Fitting an antibody to a DUF4143 domain

An antibody meeting a small protein has a chemical bargain to strike. It can gain by burying greasy side chains, but only if the shapes match, and any charged or polar group it takes out of water needs a new partner. The target here, a sequence from a DUF4143 domain-containing protein of Pseudomonadota, mixes hydrophobic stretches with plenty of charge, so it poses both problems.

The target sequence is: MEVDFVLESTDRQLIGIEVKAAATVTHDDFRGLKKLQTLTGKRFVSGIVLHDGDQALPFGEGLWAVPFAML

The starting antibody, a pair of heavy and light variable domains, is: VH: EVQLVQSGAEVKKPGESLKISCKGSGYTLGVFYIGWVRQMPGKGLEWMGVILVVYSAARYSPSFQGQVTISADKSISTAYLQWSSLKASDTAMYYCARRDLKFTKGNLYLGKDVWGKGTTVTVSS VL: QSVLTQPPSASGTPGQRVTISCSGSSSKIISYEVYWYQQLPGTAPKLFIYRNNQRASGVPDRFSGSKSGTSASLAISGLRSEDEADYYCAAINSSEGHKVFGTGTKVTVL

This is the structural model for those sequences.
């Protein structure tokens, strides 16, 4: 399973995070996060690819590309 | 009740090292990032970089790459900004900030941000 | 040299509309999303506008943002004395993945 980070809340909910050093994000970049979503079922809240681009974009149910510099 | 608490004011001489801190409180899972912003006296805001605290993964503005080190200690929810050798031009206010990000099933909400009160650094001979 | 240029100052009387421009030096700096921050004297900045035109939580609806090409604008309608502050735009340089703040605009209420 190729997910850079998995965060777990006290309520056992999960957020998966991948880091990509590029501005362009594709559906293939979510492959590890989709596997995590399938394996963890209802515990999975969101999967995030952090990228060097400038736009937050949805990539399906609970999956997002989020700029590193958005903060 | 999320807060960012920054370390106190610093008065230093050129050539000295310095490490200032930014500690998250309120014990929330929502603190993914800490960003650092410089404001020189009477000047505007400059984005220095950001760190993903839980994994110490940092990104820098080109202007600050190699000039400072951004690091974190996730066990105490703290980010750091560090100089190995200070210059007089490093005299400034340094803010840390995070944005309140909320994830629900199918949605990402971008709300207001949280900023520390700043750390004044004065470098003079 | 990515620069977000703002006028150094803007002013108005109470009730007037004030606009602040933010111009990018290239299309790579203002391509998608522009942010606006307010900084009151002696305080940390606050996010006011994100995603070009979305108000942050708690921001009055008299603040609005817009974007066209490599240019963006913050408008303050119904200017009030508490709006006297420095205002900064910001955008992400899409080729390098870092944020850039604008040069800043001091808004004075006359």

None of these binders has been made or tested, and every structure and binding effect is a prediction. Binder residues are marked heavy or light and numbered sequentially along each chain, without a standard antibody scheme. Each step makes one substitution in the running best. At first that is the starting design, which has no reliable placement on the target, so its contacts are unknown.

True or false: light K99→F, replacing a lysine in CDR-L3 with no known contacts, would boost predicted affinity? False; it stays about level. The phenylalanine rests against target L71, a reasonable hydrophobic pairing that brings no clear benefit. The lysine stays.

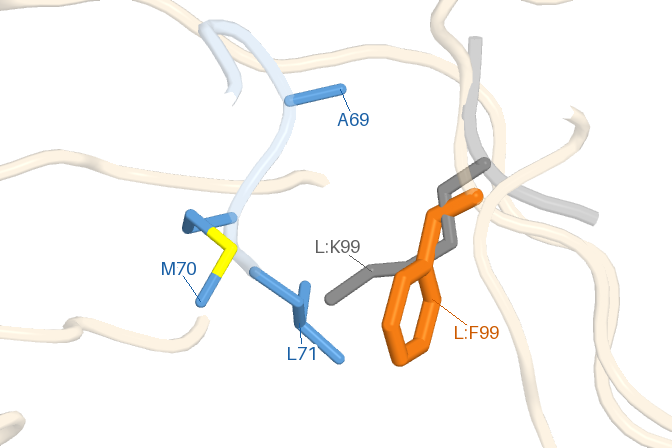
Light K99→F with target A69, M70 and L71, showing the old side chain in gray, the new one in orange and the target's residues in blue. Throughout, dashed lines are the polar contacts of just the one model drawn; only those that persist from model to model count as bonds in the text.

Is predicted binding diminished by heavy L101→N, which swaps a CDR-H3 leucine of unknown partners for a small amide? No, it is essentially undiminished. The complex remains uncertain, so there are no contacts to interpret, and the running best is unchanged.

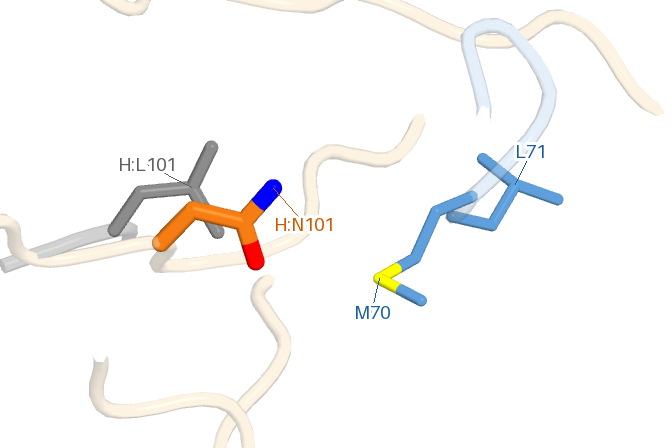
Heavy L101→N with target M70 and L71.

What happens to modelled affinity when heavy Y55→N shrinks a CDR-H2 tyrosine whose neighbors are still undefined? It holds steady. The asparagine lies against target F5, but a short polar side chain probably gains little from an aromatic ring. The substitution is set aside.

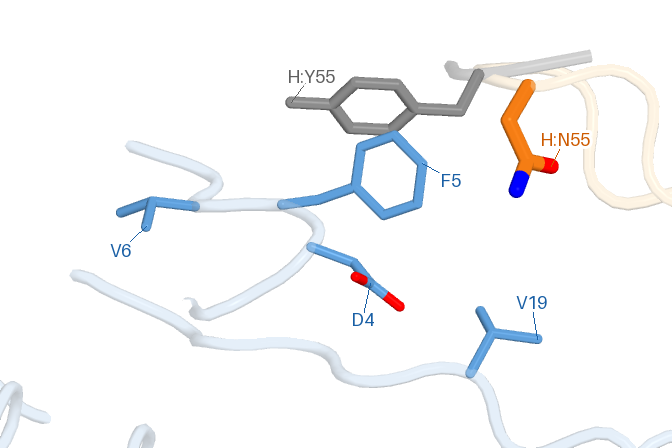
Heavy Y55→N with target D4, F5, V6 and V19.

Would heavy V54→L, lengthening the adjacent CDR-H2 valine, also without known contacts, raise predicted affinity? No, it stays level. The extra carbon leaves the antibody's placement unresolved, and valine remains.

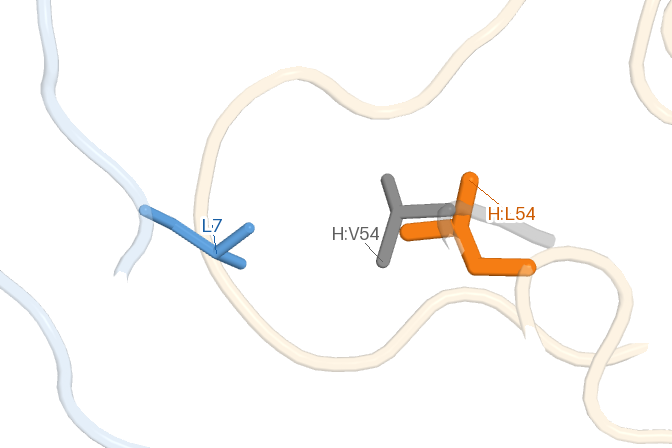
Heavy V54→L with target L7.

Is computed binding weaker with light S94→G, which strips the side chain from a CDR-L3 serine with no assigned partner? No, it is about the same. The glycine only grazes target A23, D52, G53 and D54. Such light contact seems to add little, and serine is kept.

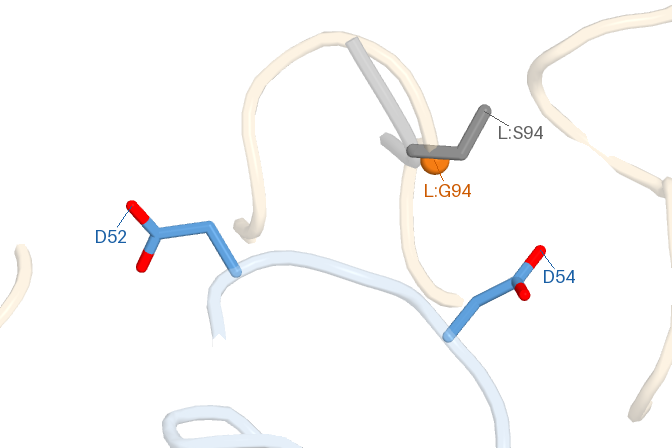
Light S94→G with target D52 and D54.

What happens to predicted affinity when heavy L52→K puts a positive charge in place of a CDR-H2 leucine, its contacts as yet unknown? Affinity falls. The variant has no dependable placement either, so contacts cannot explain the drop. One possibility is that this position faces a surface where a charge is costly to bury. Leucine stays.

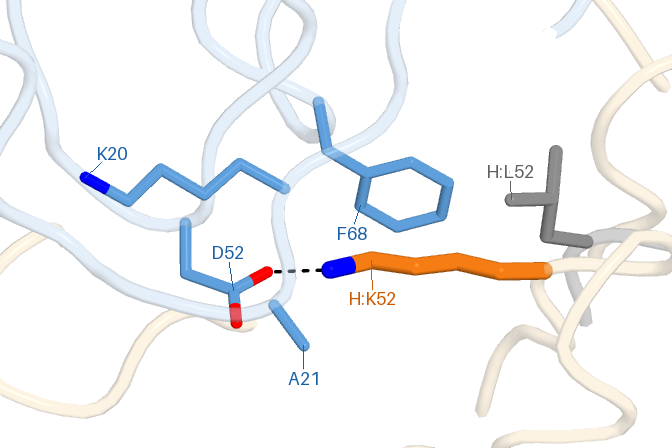
Heavy L52→K with target K20, A21, D52 and F68, the old binder laid onto the new pose.

True or false: light H98→W, enlarging a CDR-L3 histidine with no established contacts, would strengthen modelled binding? False; it stays level. Tryptophan offers a broad surface, but no trustworthy arrangement emerges to use it, and it is not carried forward.

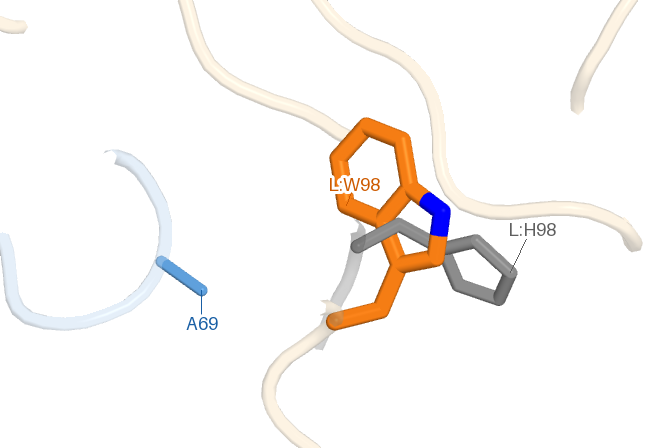
Light H98→W with target A69.

Does predicted binding suffer with light S94→A, which takes just the hydroxyl from that same unplaced serine? No, it is undiminished, and the complex is still ill-defined. Neither glycine nor alanine shifts the result, so the hydroxyl appears unimportant in the starting design, which remains the running best.

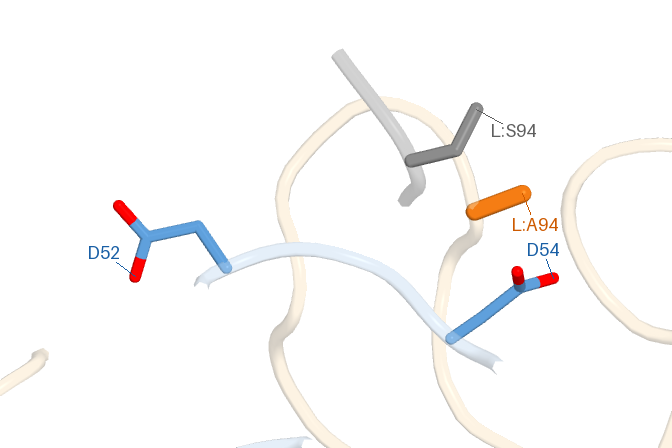
Light S94→A with target D52 and D54.

How does computed affinity respond to heavy V50→A, trimming a CDR-H2 valine whose partners are unknown? It holds steady. The alanine just brushes target F68, perhaps too faintly to matter. Valine is retained.

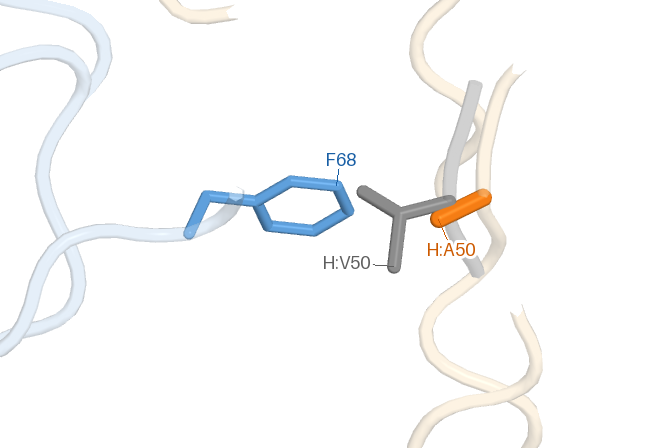
Heavy V50→A with target F68.

True or false: heavy F103→V, trading a CDR-H3 ring with no known contacts for a small branched side chain, would boost predicted affinity? False; it stays about level. Neither version is reliably placed, so the tie says little about what this position needs. Phenylalanine stays.

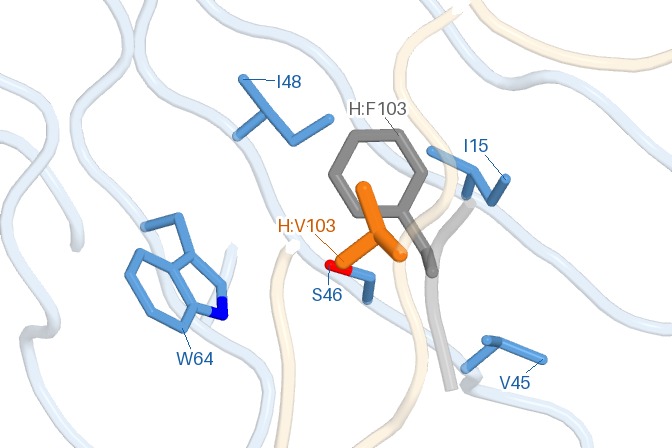
Heavy F103→V with target I15, V45, S46, I48 and W64.

Is predicted binding diminished by heavy L110→F, which gives a ring to a CDR-H3 position with no defined partner so far? No; it is enhanced. The phenylalanine settles against target M70. Methionine's flexible, sulfur-containing side chain pairs well with aromatic rings, and the broader surface may help anchor the loop. This variant becomes the running best, and its modelled complex is clear enough to read contacts from.

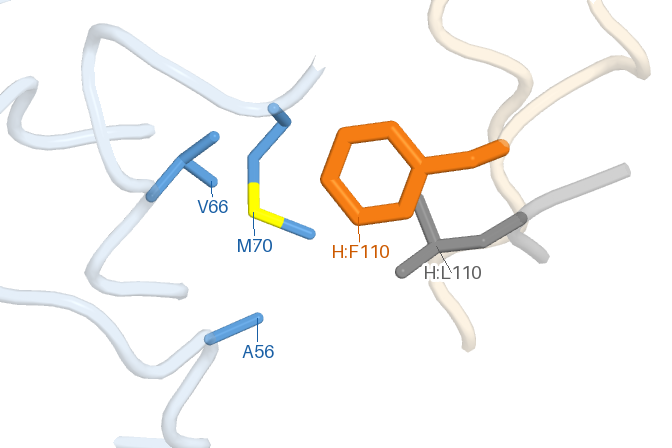
Heavy L110→F with target A56, V66 and M70.

What happens to modelled affinity when heavy L101→F enlarges a CDR-H3 leucine that now just skims target V66? Affinity falls, and the antibody loses its reliable placement. A slight contact need not mean spare room: the ring may crowd the interface or disturb the loop. That would fit the smaller asparagine being tolerated earlier, although that was in the starting design. Leucine is kept.

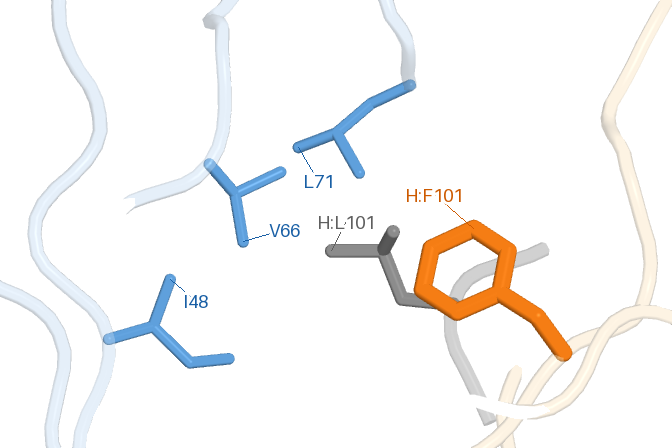
Heavy L101→F with target I48, V66 and L71.

True or false: heavy R59→E, reversing the charge of a CDR-H2 arginine that forms a salt bridge with target D52 and leans on target F68, would raise predicted affinity? False; it goes down, and the complex becomes uncertain. Glutamate would face a like charge on the aspartate and offer less surface to the ring, which together probably explain the loss. Arginine stays.

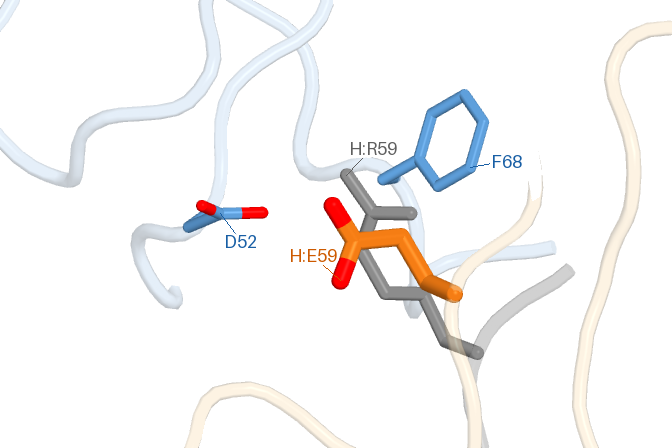
Heavy R59→E with target D52 and F68.

Is computed binding reduced by heavy Y27→G, removing a CDR-H1 tyrosine that has no consistent contact with the target? No, it is about the same. Glycine makes no lasting contact either, which suggests the position lies outside the working interface. Elsewhere, heavy V50, V54 and F103 lose touch with target L71, L7 and S46 respectively, at no clear cost. The running best keeps its tyrosine.

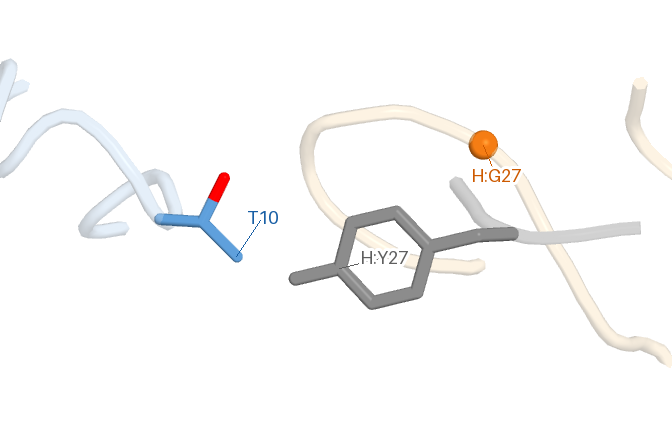
Heavy Y27→G with target T10.

What happens to predicted affinity when heavy Y55→I replaces the CDR-H2 tyrosine, now lying against target F5 and V19, with a branched hydrocarbon? Affinity rises sharply. Isoleucine keeps the contact with target F5 and meets target I17 in place of V19. Heavy F110 also gains target A56, while heavy V50 leaves target L71 and heavy V54 leaves target F5.

The likely reason is that a compact, nonpolar side chain nests among these hydrophobic strand residues better than a long ring with a hydroxyl, letting the whole antibody reseat. Asparagine, similar in size but polar, brought no gain, though it was tried before heavy F110 was present. Isoleucine joins the running best.

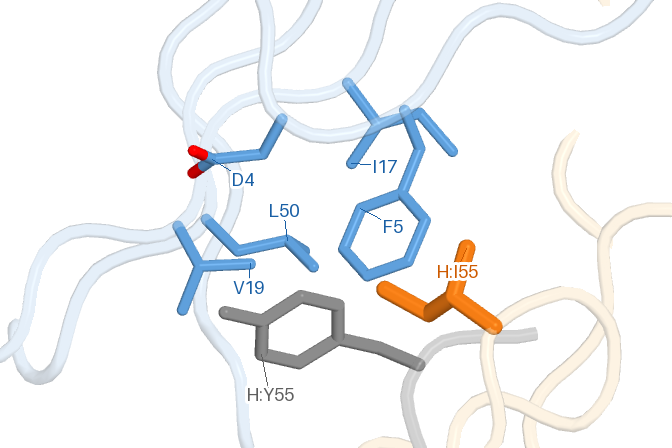
Heavy Y55→I with target D4, F5, I17, V19 and L50.

Would heavy F103→V boost predicted affinity in this background, where the CDR-H3 phenylalanine covers target I15, S46 and I48? No; affinity goes down. Valine still touches target I15 and S46 but loses I48, apparently lacking the reach to span the patch. The same substitution was neutral in the starting design, probably because there was no settled interface to damage. Phenylalanine is retained.

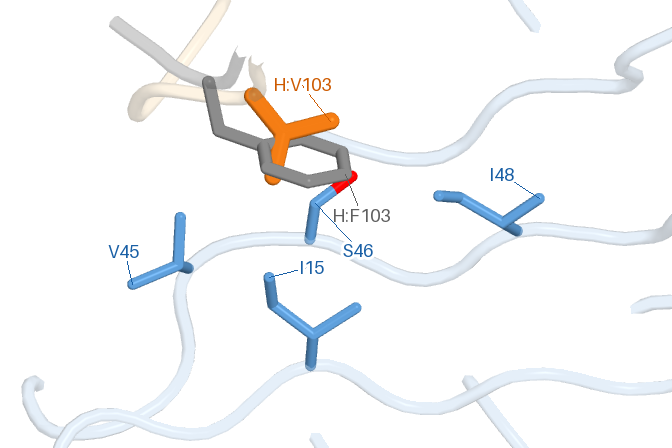
Heavy F103→V with target I15, V45, S46 and I48.

The best design overall carries two substitutions, heavy L110→F and heavy Y55→I. It is predicted to bind far better than the start, although its modelled interface is only moderately certain.

Its sequence is: VH: EVQLVQSGAEVKKPGESLKISCKGSGYTLGVFYIGWVRQMPGKGLEWMGVILVVISAARYSPSFQGQVTISADKSISTAYLQWSSLKASDTAMYYCARRDLKFTKGNLYFGKDVWGKGTTVTVSS VL: QSVLTQPPSASGTPGQRVTISCSGSSSKIISYEVYWYQQLPGTAPKLFIYRNNQRASGVPDRFSGSKSGTSASLAISGLRSEDEADYYCAAINSSEGHKVFGTGTKVTVL

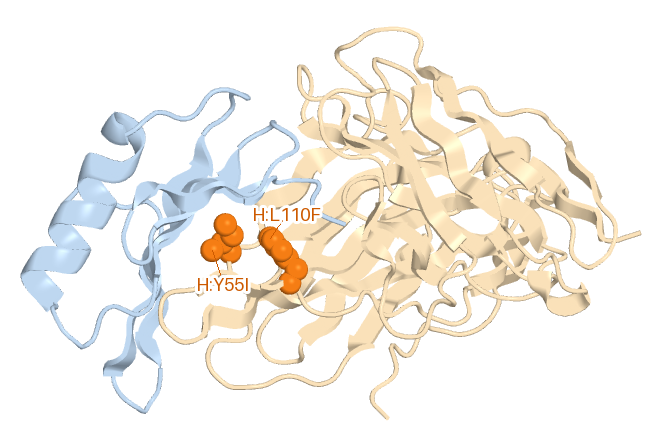
The whole final complex, with the target in pale blue, the binder in pale orange and the side chains that differ from the start as orange spheres.

So what does this target want? The predictions favor well-fitted hydrophobic side chains across its strands and the loop at the end of its sequence. The clearest preferences are a compact, branched hydrocarbon at heavy 55 against target F5 and I17, an aromatic ring at heavy 110 against target A56, V66 and M70, and a side chain as broad as phenylalanine at heavy 103 over target I15, S46 and I48. They also favor leucine at heavy 52, which ends up against target L50, and a positive arginine at heavy 59, paired with target D52 and resting on target F68.

Other contacts complete the modelled interface, though the steps do not show that they are required. Heavy Y33, W47 and R99 hydrogen-bond to the backbone of target P67, L71 and M70 respectively. Heavy L108 meets target W64, and light Y32 and E33 form backbone hydrogen bonds with target D54.

The predictions argue against lysine at heavy 52, a negative charge at heavy 59, a bulky ring at heavy 101 and a side chain as short as valine at heavy 103. They give no reason to add rings indiscriminately: this site appears to reward hydrophobic side chains when their size and shape match the patch they face.